Antibody variants against a cold-shock DNA-binding domain protein

The target is a cold-shock DNA-binding domain protein from Rhodospirillales: MAFGTVKWFNATKGYGFIQPEDGSKDVFLHVSDVQRSGLREPREGERLQYDLQQGQQGKVSATNLRQA

The starting antibody Fv, numbered sequentially along each chain: VH: QVQLVQSGAEVKKPGASVKVSCKAFGYTFTDSYIHWVRQAPGQGLEWVGWIVIFFGRTNYAQKFQGRVTMTRDTSISTAYMELSRLRSDDTAVYYCARTELTFNNLDIWGQGTMVTVSS VL: DIQMTQSPSSVSASVGDRVTIACRASESISKTLNWYQQRPGKAPQLLIYAASTLHSGVPSRFSGSGSGTDFTLTINSLQPEDFATYYCQQMRLLPVTFGGGTKLEIK

Predicted structure:
């Protein structure tokens, strides 16, 4: 369970990044996980709660998103 | 060697515009952000804005909204900042600085470009 | 906007001294705090990021600490090249904001 702030989200490309509150590297945010979580398009500056998941090509991504 | 090299000093009159360039070397330009930060003589650092190089998305500090335009040309690995309707309090050194994708810091800075606005 | 307040604005110290510089954010920025050194006539250089991580090539006499709203930069055993201005900076939320700077001068 982690918290972070949406850095940016590109709705046309279907992805963005979350800046974690703990100062670690940004976490990948995919539109499919946004939709799966029942959230509308994330906005820059929005605080989210999420779980970390090992994604494709070794990327760490955010899943199970909740507004915080 | 990773570096950012900026265009030379400019002297402008009030009401004019200035366009400063920032050329990137030694890294994948499109996997980065370029910030512009200025420093008036004897003063601290002031953020002007940034551009997401891959997409060209920009965000400007409120005080520059409507007067600043940040662009880039990925074919020559160069970012630009244009500031219009110059006034004497725009006199400053303008720096470009890089943020690597997934990081949140300004790890490489250009050498700075002095812009002097005088009547 | 998140305001960053540095103290002191200037400090006089001797080679070999230990100096501590404080930075306070107007709201929590967790650990998303960076420190920069600017020598006279030069561009700033990254010293510390994520509150306490030394940037590559930065001497171990520099250290950073803090989380939330209160942060410190410590320089142990000052060297002649450390006489410069130091800035803290948050990058959690736009606009990016800097502290007012701390000028470290030789006594």
């Amino acid at each position: 369970m982690a918290f972070g702030t949406v850095k940016w989200f590109n709705a046309t490309k279907g992805y963005g990044f979350i800046q974690p509150e703990d100062g670690s590297k940004d976490v990948f945010l995919h539109v499919s996980d946004v939709q799966r979580s029942g959230l509308r398009e994330p906005r820059e500056g929005e605080r989210l709660q999420y779980d970390l998941q090992q994604g494709q090509q070794g990327k760490v991504s955010a899943t199970n998103l909740r507004q915080a | 060697q990773v570096q950012l090299v900026q265009s030379g000093a400019e002297v402008k009159k009030p009401g004019a515009s200035v366009k400063v360039s920032c050329k990137a070397f030694g890294y994948t330009f499109t996997d980065s952000y370029i910030h512009w930060v200025r420093q008036a003589p004897g003063q601290g650092l002031e953020w002007v804005g940034w551009i997401v190089i891959f997409f060209g998305r920009t965000n400007y500090a409120q005080k520059f909204q409507g007067r600043v335009t940040m662009t880039r040309d990925t074919s020559i690995s160069t970012a630009y900042m244009e500031l219009s309707r110059l006034r004497s309090d725009d006199t400053a050194v303008y720096y470009c600085a890089r943020t690597e994708l997934t990081f949140n810091n300004l790890d490489i800075w250009g050498q700075g470009t002095m812009v002097t606005v005088s009547s | 906007d998140i305001q960053m307040t540095q103290s002191p604005s200037s400090v006089s110290a001797s080679v070999g001294d230990r100096v501590t510089i404080a930075c306070r954010a107007s709201e929590s920025i967790s650990k998303t705090l960076n420190w920069y050194q600017q020598r006279p006539g030069k561009a700033p250089q990254l010293l510390i990021y994520a509150a306490s991580t030394l940037h590559s090539g930065v001497p171990s006499r520099f250290s950073g600490s803090g989380s939330g709203t209160d942060f410190t930069l410590t320089i142990n055993s000052l060297q002649p090249e450390d006489f410069a201005t130091y800035y803290c900076q948050q990058m959690r939320l736009l606009p990016v904001t800097f502290g007012g700077g701390t000028k470290l001068e030789i006594k």

All structures and outcomes here are predicted rather than measured, and real binding may differ.

Is heavy-chain N104F bad news for binding?

Result: Yes, predicted binding weakens, and the starting design remains the incumbent. In CDR-H3, N104 hydrogen-bonds to target K7 and D26 and rests against target Q19. Phenylalanine's side chain cannot form those bonds, a plausible reason why the variant has no reliable placement on the target.

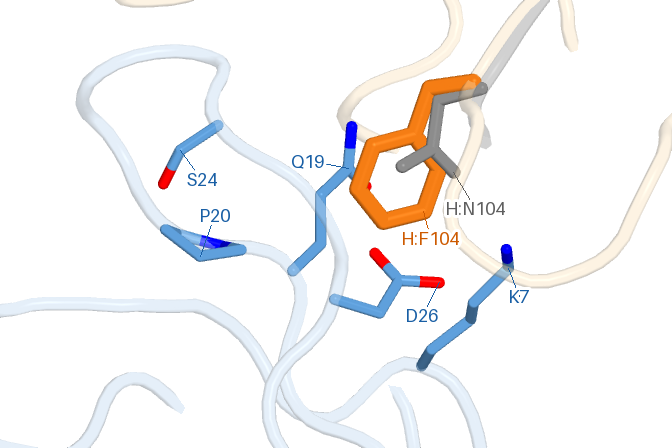
Heavy-chain N104F overlaid on the incumbent's pose, with the old side chain gray, the new one orange and target residues, including K7, Q19 and D26, blue. Throughout, dashed lines are the polar contacts of just the one model drawn; a bond that most other predictions lack is treated as absent in the text.

Does heavy-chain N104P make a better or a worse binder?

Result: A worse one, by prediction, with an uncertain pose. Proline also removes the amide that bonds to target K7 and D26, and its rigid ring may distort the loop.

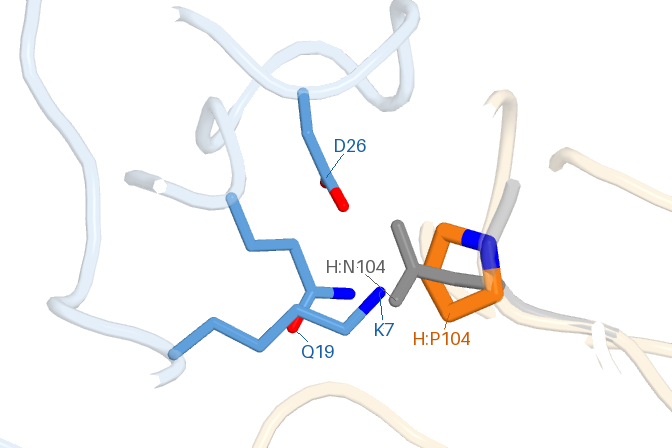
Heavy-chain N104P overlaid on the incumbent's pose, with target K7, Q19 and D26.

What is the binding outcome of light-chain S30K?

Result: A predicted reduction. In CDR-L1, S30 lies against target E21 and hydrogen-bonds to its backbone. Lysine might seem a natural partner for glutamate, but the variant does not dock convincingly. A long side chain probably cannot replace serine's close approach to the backbone.

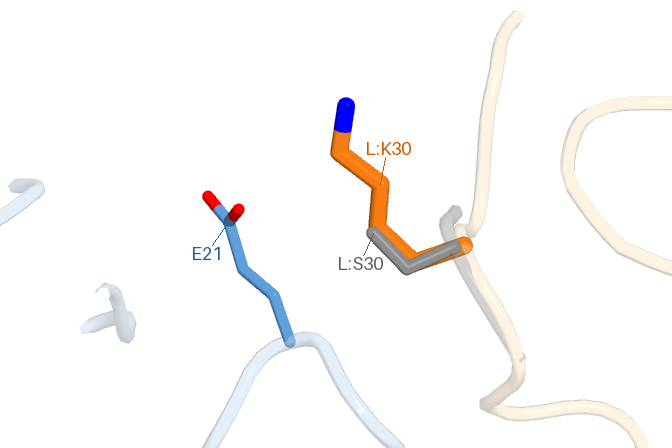
Light-chain S30K beside target E21.

True or false: the heavy-chain F103P variant binds less tightly than the incumbent.

Result: True, as modelled. F103 in CDR-H3 leans on target K25, while its backbone hydrogen-bonds to target K7. With proline the pose is unclear, and either the missing aromatic ring or a constrained backbone could be responsible.

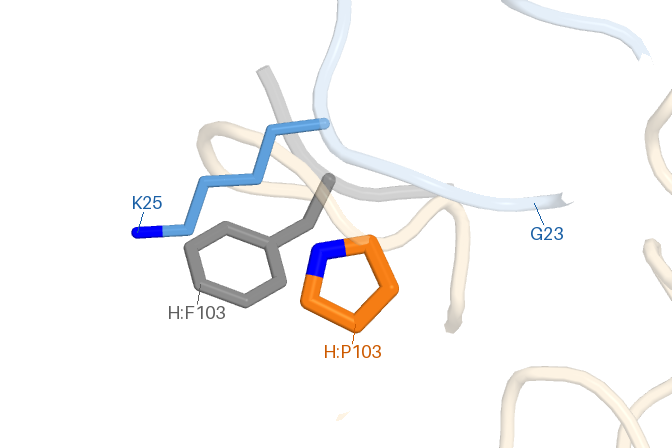
Heavy-chain F103P overlaid on the incumbent's pose, with target G23 and K25.

Does heavy-chain Y33F spell trouble for binding?

Result: Yes, binding is expected to weaken. Y33 in CDR-H1 sits against target K7 and hydrogen-bonds to target W8. Phenylalanine lacks only the hydroxyl, yet no dependable pose emerges, which suggests that the hydrogen bond matters.

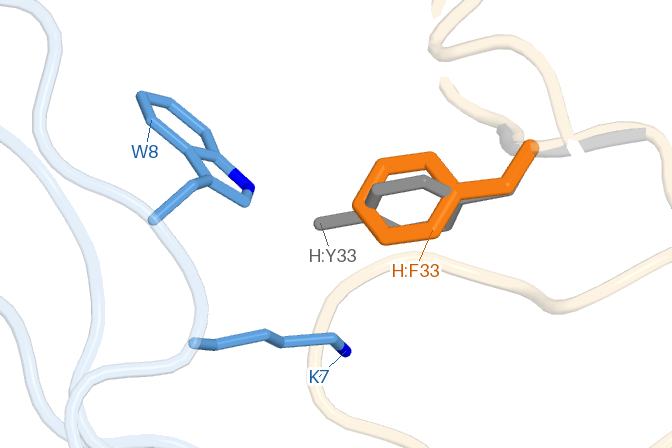
Heavy-chain Y33F overlaid on the incumbent's pose, with target K7 and W8.

Is the binder better or worse with heavy-chain Y33W?

Result: Worse in the prediction, and its placement is doubtful. Tryptophan is aromatic and can donate a hydrogen bond, but its larger ring probably cannot put a polar group where tyrosine meets target W8.

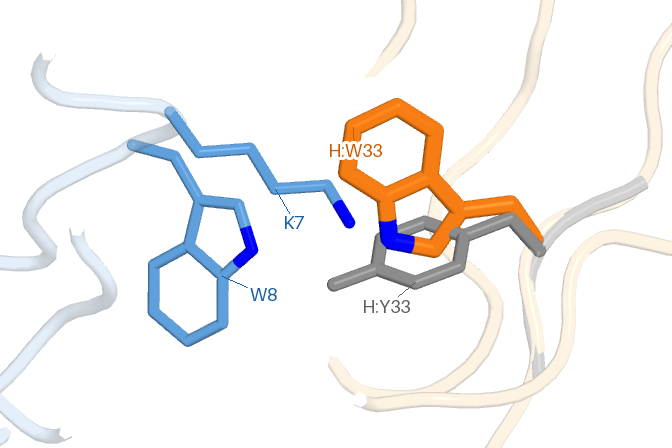
Heavy-chain Y33W overlaid on the incumbent's pose, with target K7 and W8.

What happens to binding with heavy-chain N104D?

Result: A computed reduction, with no trustworthy pose. Aspartate keeps asparagine's size and could attract target K7. However, it gives up the amide's hydrogen-bond donor and would bring negative charge near target D26, which may outweigh that attraction.

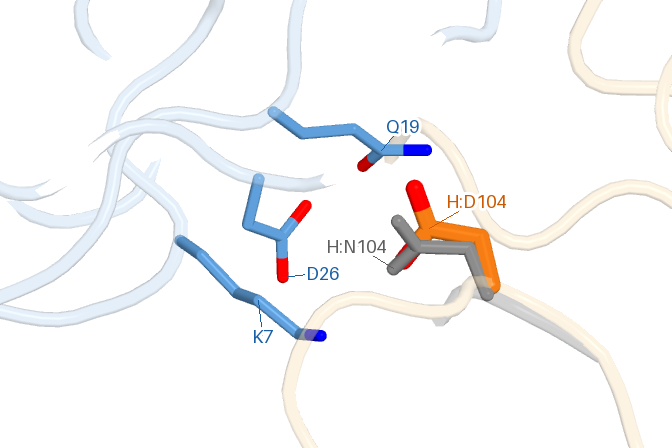
Heavy-chain N104D overlaid on the incumbent's pose, with target K7, Q19 and D26.

True or false: heavy-chain N104R loosens binding relative to the incumbent.

Result: True, predicted binding is looser and the pose unresolved. Arginine could pair with target D26, but it is long and may repel target K7. Since both charges fare worse, this spot seems to suit a compact, neutral amide that both donates and accepts hydrogen bonds.

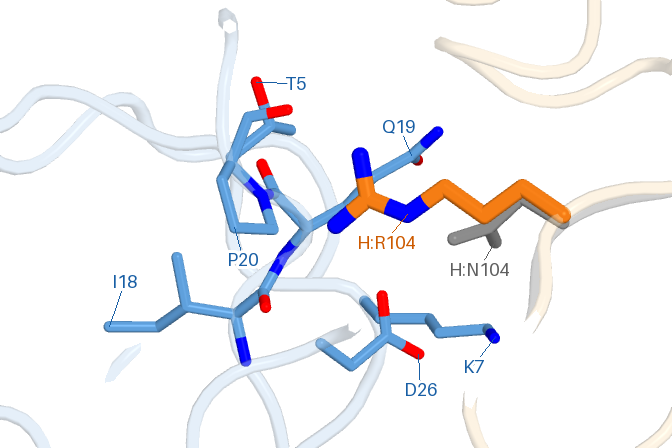
Heavy-chain N104R overlaid on the incumbent's pose, with target residues including K7, Q19 and D26.

Is heavy-chain T102D bad for binding?

Result: Yes, according to the prediction. T102 in CDR-H3 nestles against target D26, and their backbones hydrogen-bond. The variant cannot be placed reliably, perhaps because two aspartates so close together would repel.

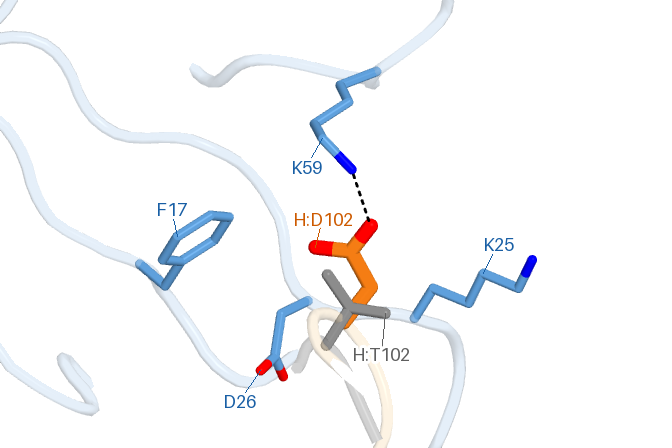
Heavy-chain T102D with target F17, K25, D26 and K59.

Does heavy-chain F54I give a better or a worse binder?

Result: A far better one, by prediction, and it becomes the incumbent. F54 in CDR-H2 only grazes target Y15, and isoleucine makes no consistent target contact. The gains appear elsewhere: heavy-chain F55 now meets target N10, and heavy-chain L101 meets target F17. Removing a bulky, little-used ring may let the loops settle closer.

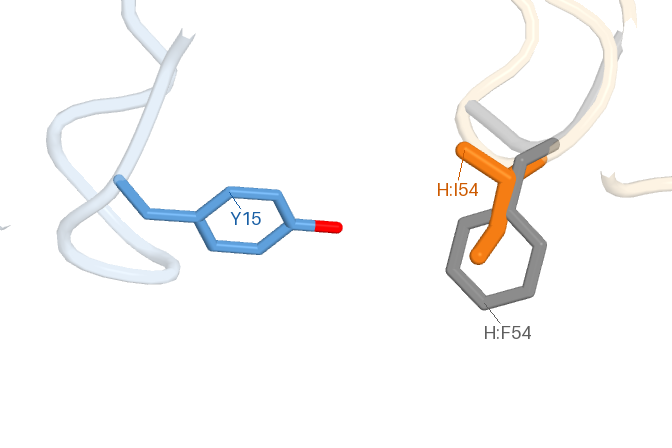
Heavy-chain F54I with target Y15.

How does binding respond when light-chain S30D is added to this incumbent?

Result: With a predicted reduction. Here serine simply rests against target E21. Aspartate keeps that contact but brings like charges together, a likely penalty. Light-chain A50 also loses touch with target G23.

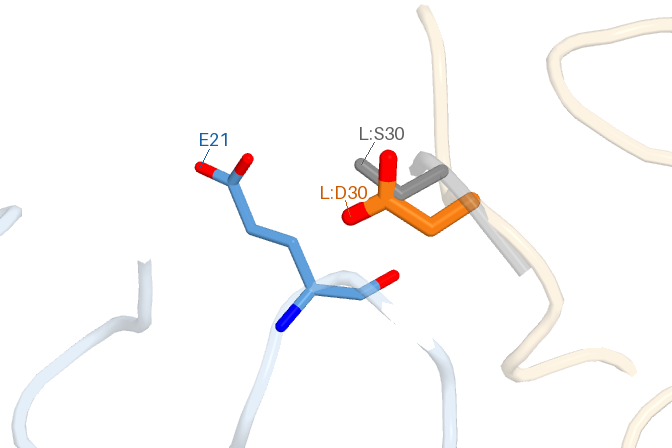
Light-chain S30D beside target E21.

True or false: adding heavy-chain F55I makes the incumbent bind less tightly.

Result: False, it is predicted to bind more tightly, and heavy-chain F54I/F55I becomes the incumbent. F55 in CDR-H2 touches target W8, N10, K13 and Y15, of which isoleucine keeps W8 and N10. Meanwhile, heavy-chain V52 and I54 come into contact with target W8, suggesting that smaller branched side chains fit together better around its ring. Farther away, light-chain S30 trades packing against target E21 for a hydrogen bond to its backbone, and light-chain A50 leaves target G23.

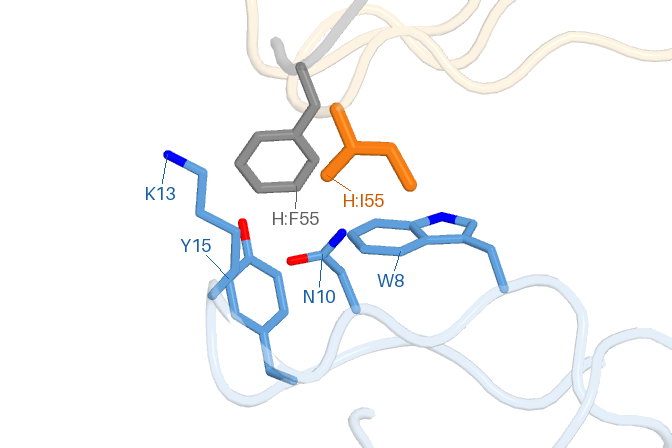
Heavy-chain F55I with target W8, N10, K13 and Y15.

Is heavy-chain N104D bad news with both isoleucines in place?

Result: Yes, predicted binding is far worse, and the pose becomes uncertain. In this incumbent, asparagine hydrogen-bonds to target Q19 as well as K7 and D26. A lost donor and repulsion from target D26 again offer a likely explanation.

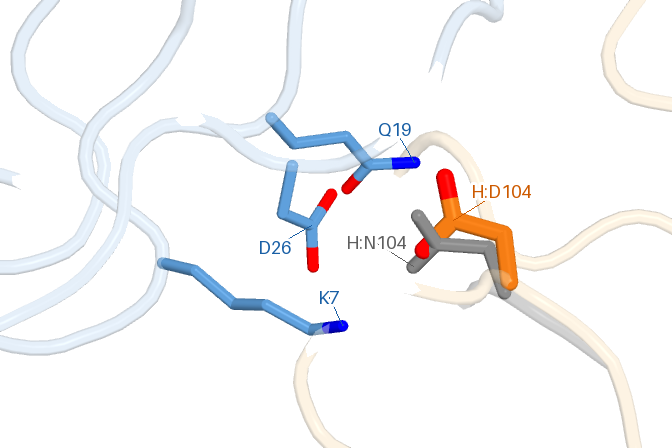
Heavy-chain N104D overlaid on the incumbent's pose, with target K7, Q19 and D26.

Does light-chain S30D turn the present incumbent into a better or a worse binder?

Result: A far worse one, as computed. Serine now hydrogen-bonds to the backbone of target E21 and D22, whereas aspartate merely lies against E21. Having those bonds to lose may explain why the edit costs more here than before.

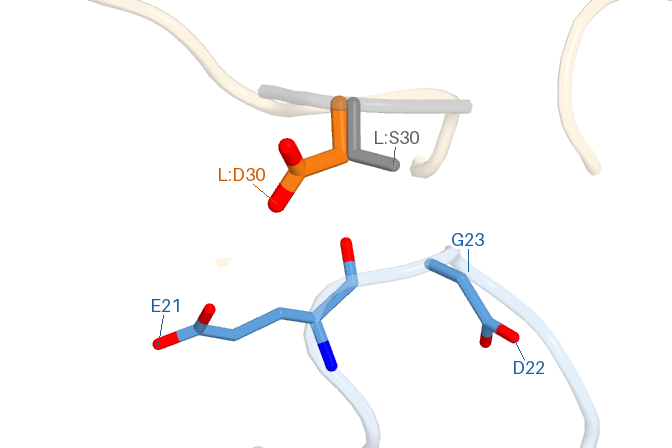
Light-chain S30D with target E21, D22 and G23.

What is the binding outcome of heavy-chain Y33E?

Result: A large predicted reduction, with no credible placement. Tyrosine here lies against target K7 and W8 and hydrogen-bonds to the latter. Glutamate could attract the lysine, but that apparently cannot make up for the ring and its hydroxyl.

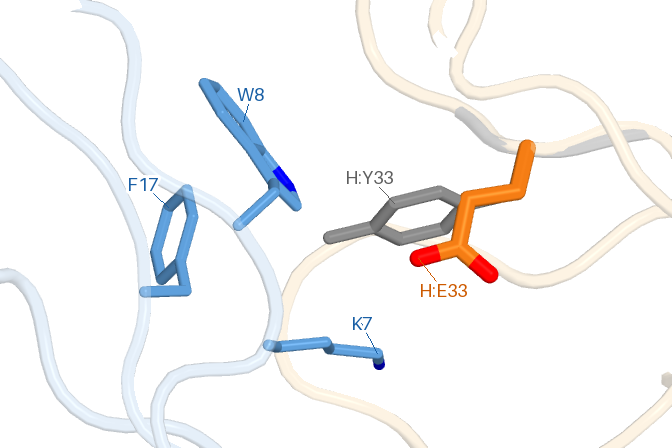
Heavy-chain Y33E overlaid on the incumbent's pose, with target K7, W8 and F17.

The best variant overall is heavy-chain F54I/F55I. It is predicted to bind far better than the start, with moderate confidence in the modelled interface.

Its sequence: VH: QVQLVQSGAEVKKPGASVKVSCKAFGYTFTDSYIHWVRQAPGQGLEWVGWIVIIIGRTNYAQKFQGRVTMTRDTSISTAYMELSRLRSDDTAVYYCARTELTFNNLDIWGQGTMVTVSS VL: DIQMTQSPSSVSASVGDRVTIACRASESISKTLNWYQQRPGKAPQLLIYAASTLHSGVPSRFSGSGSGTDFTLTINSLQPEDFATYYCQQMRLLPVTFGGGTKLEIK

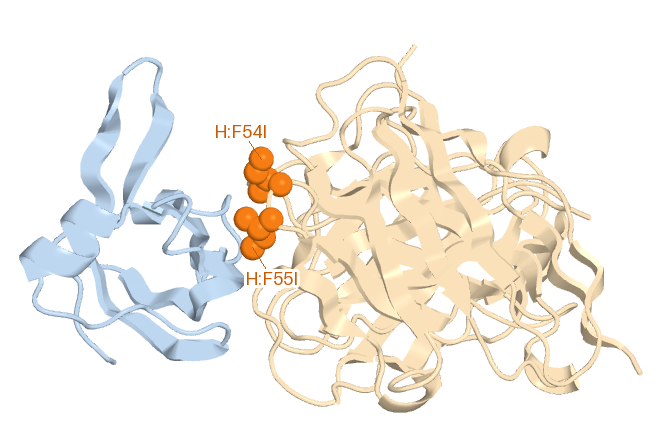
The final complex, with the target pale blue, the binder pale orange and the heavy-chain F54I/F55I side chains as orange spheres.

Against this target, the predictions favor branched hydrophobic side chains around target W8, supplied by heavy-chain V52, I54 and I55, with isoleucine preferred to phenylalanine at the last two. Heavy-chain Y33 appears to need both its ring and its hydroxyl. Heavy-chain N104 suits the mixed charges and polar groups of target K7, Q19 and D26, while small, neutral light-chain S30 reaches the backbone of target E21 and D22. Heavy-chain T102 and F103 add backbone hydrogen bonds to target D26 and K7, respectively.

Other modelled contacts are untested by edits. Heavy-chain W50 rests on target K7 and heavy-chain L101 on target F17. Target E44 forms a salt bridge with heavy-chain R57 and a hydrogen bond with heavy-chain N59, and the backbone of light-chain M91 bonds to target Q19.

The predictions disfavor proline at heavy-chain 103 or 104, phenylalanine at heavy-chain 104, and phenylalanine or tryptophan at heavy-chain 33. They also disfavor every charged replacement tried at heavy-chain 33, 102 and 104 and light-chain 30, even where the target offers an opposite charge nearby.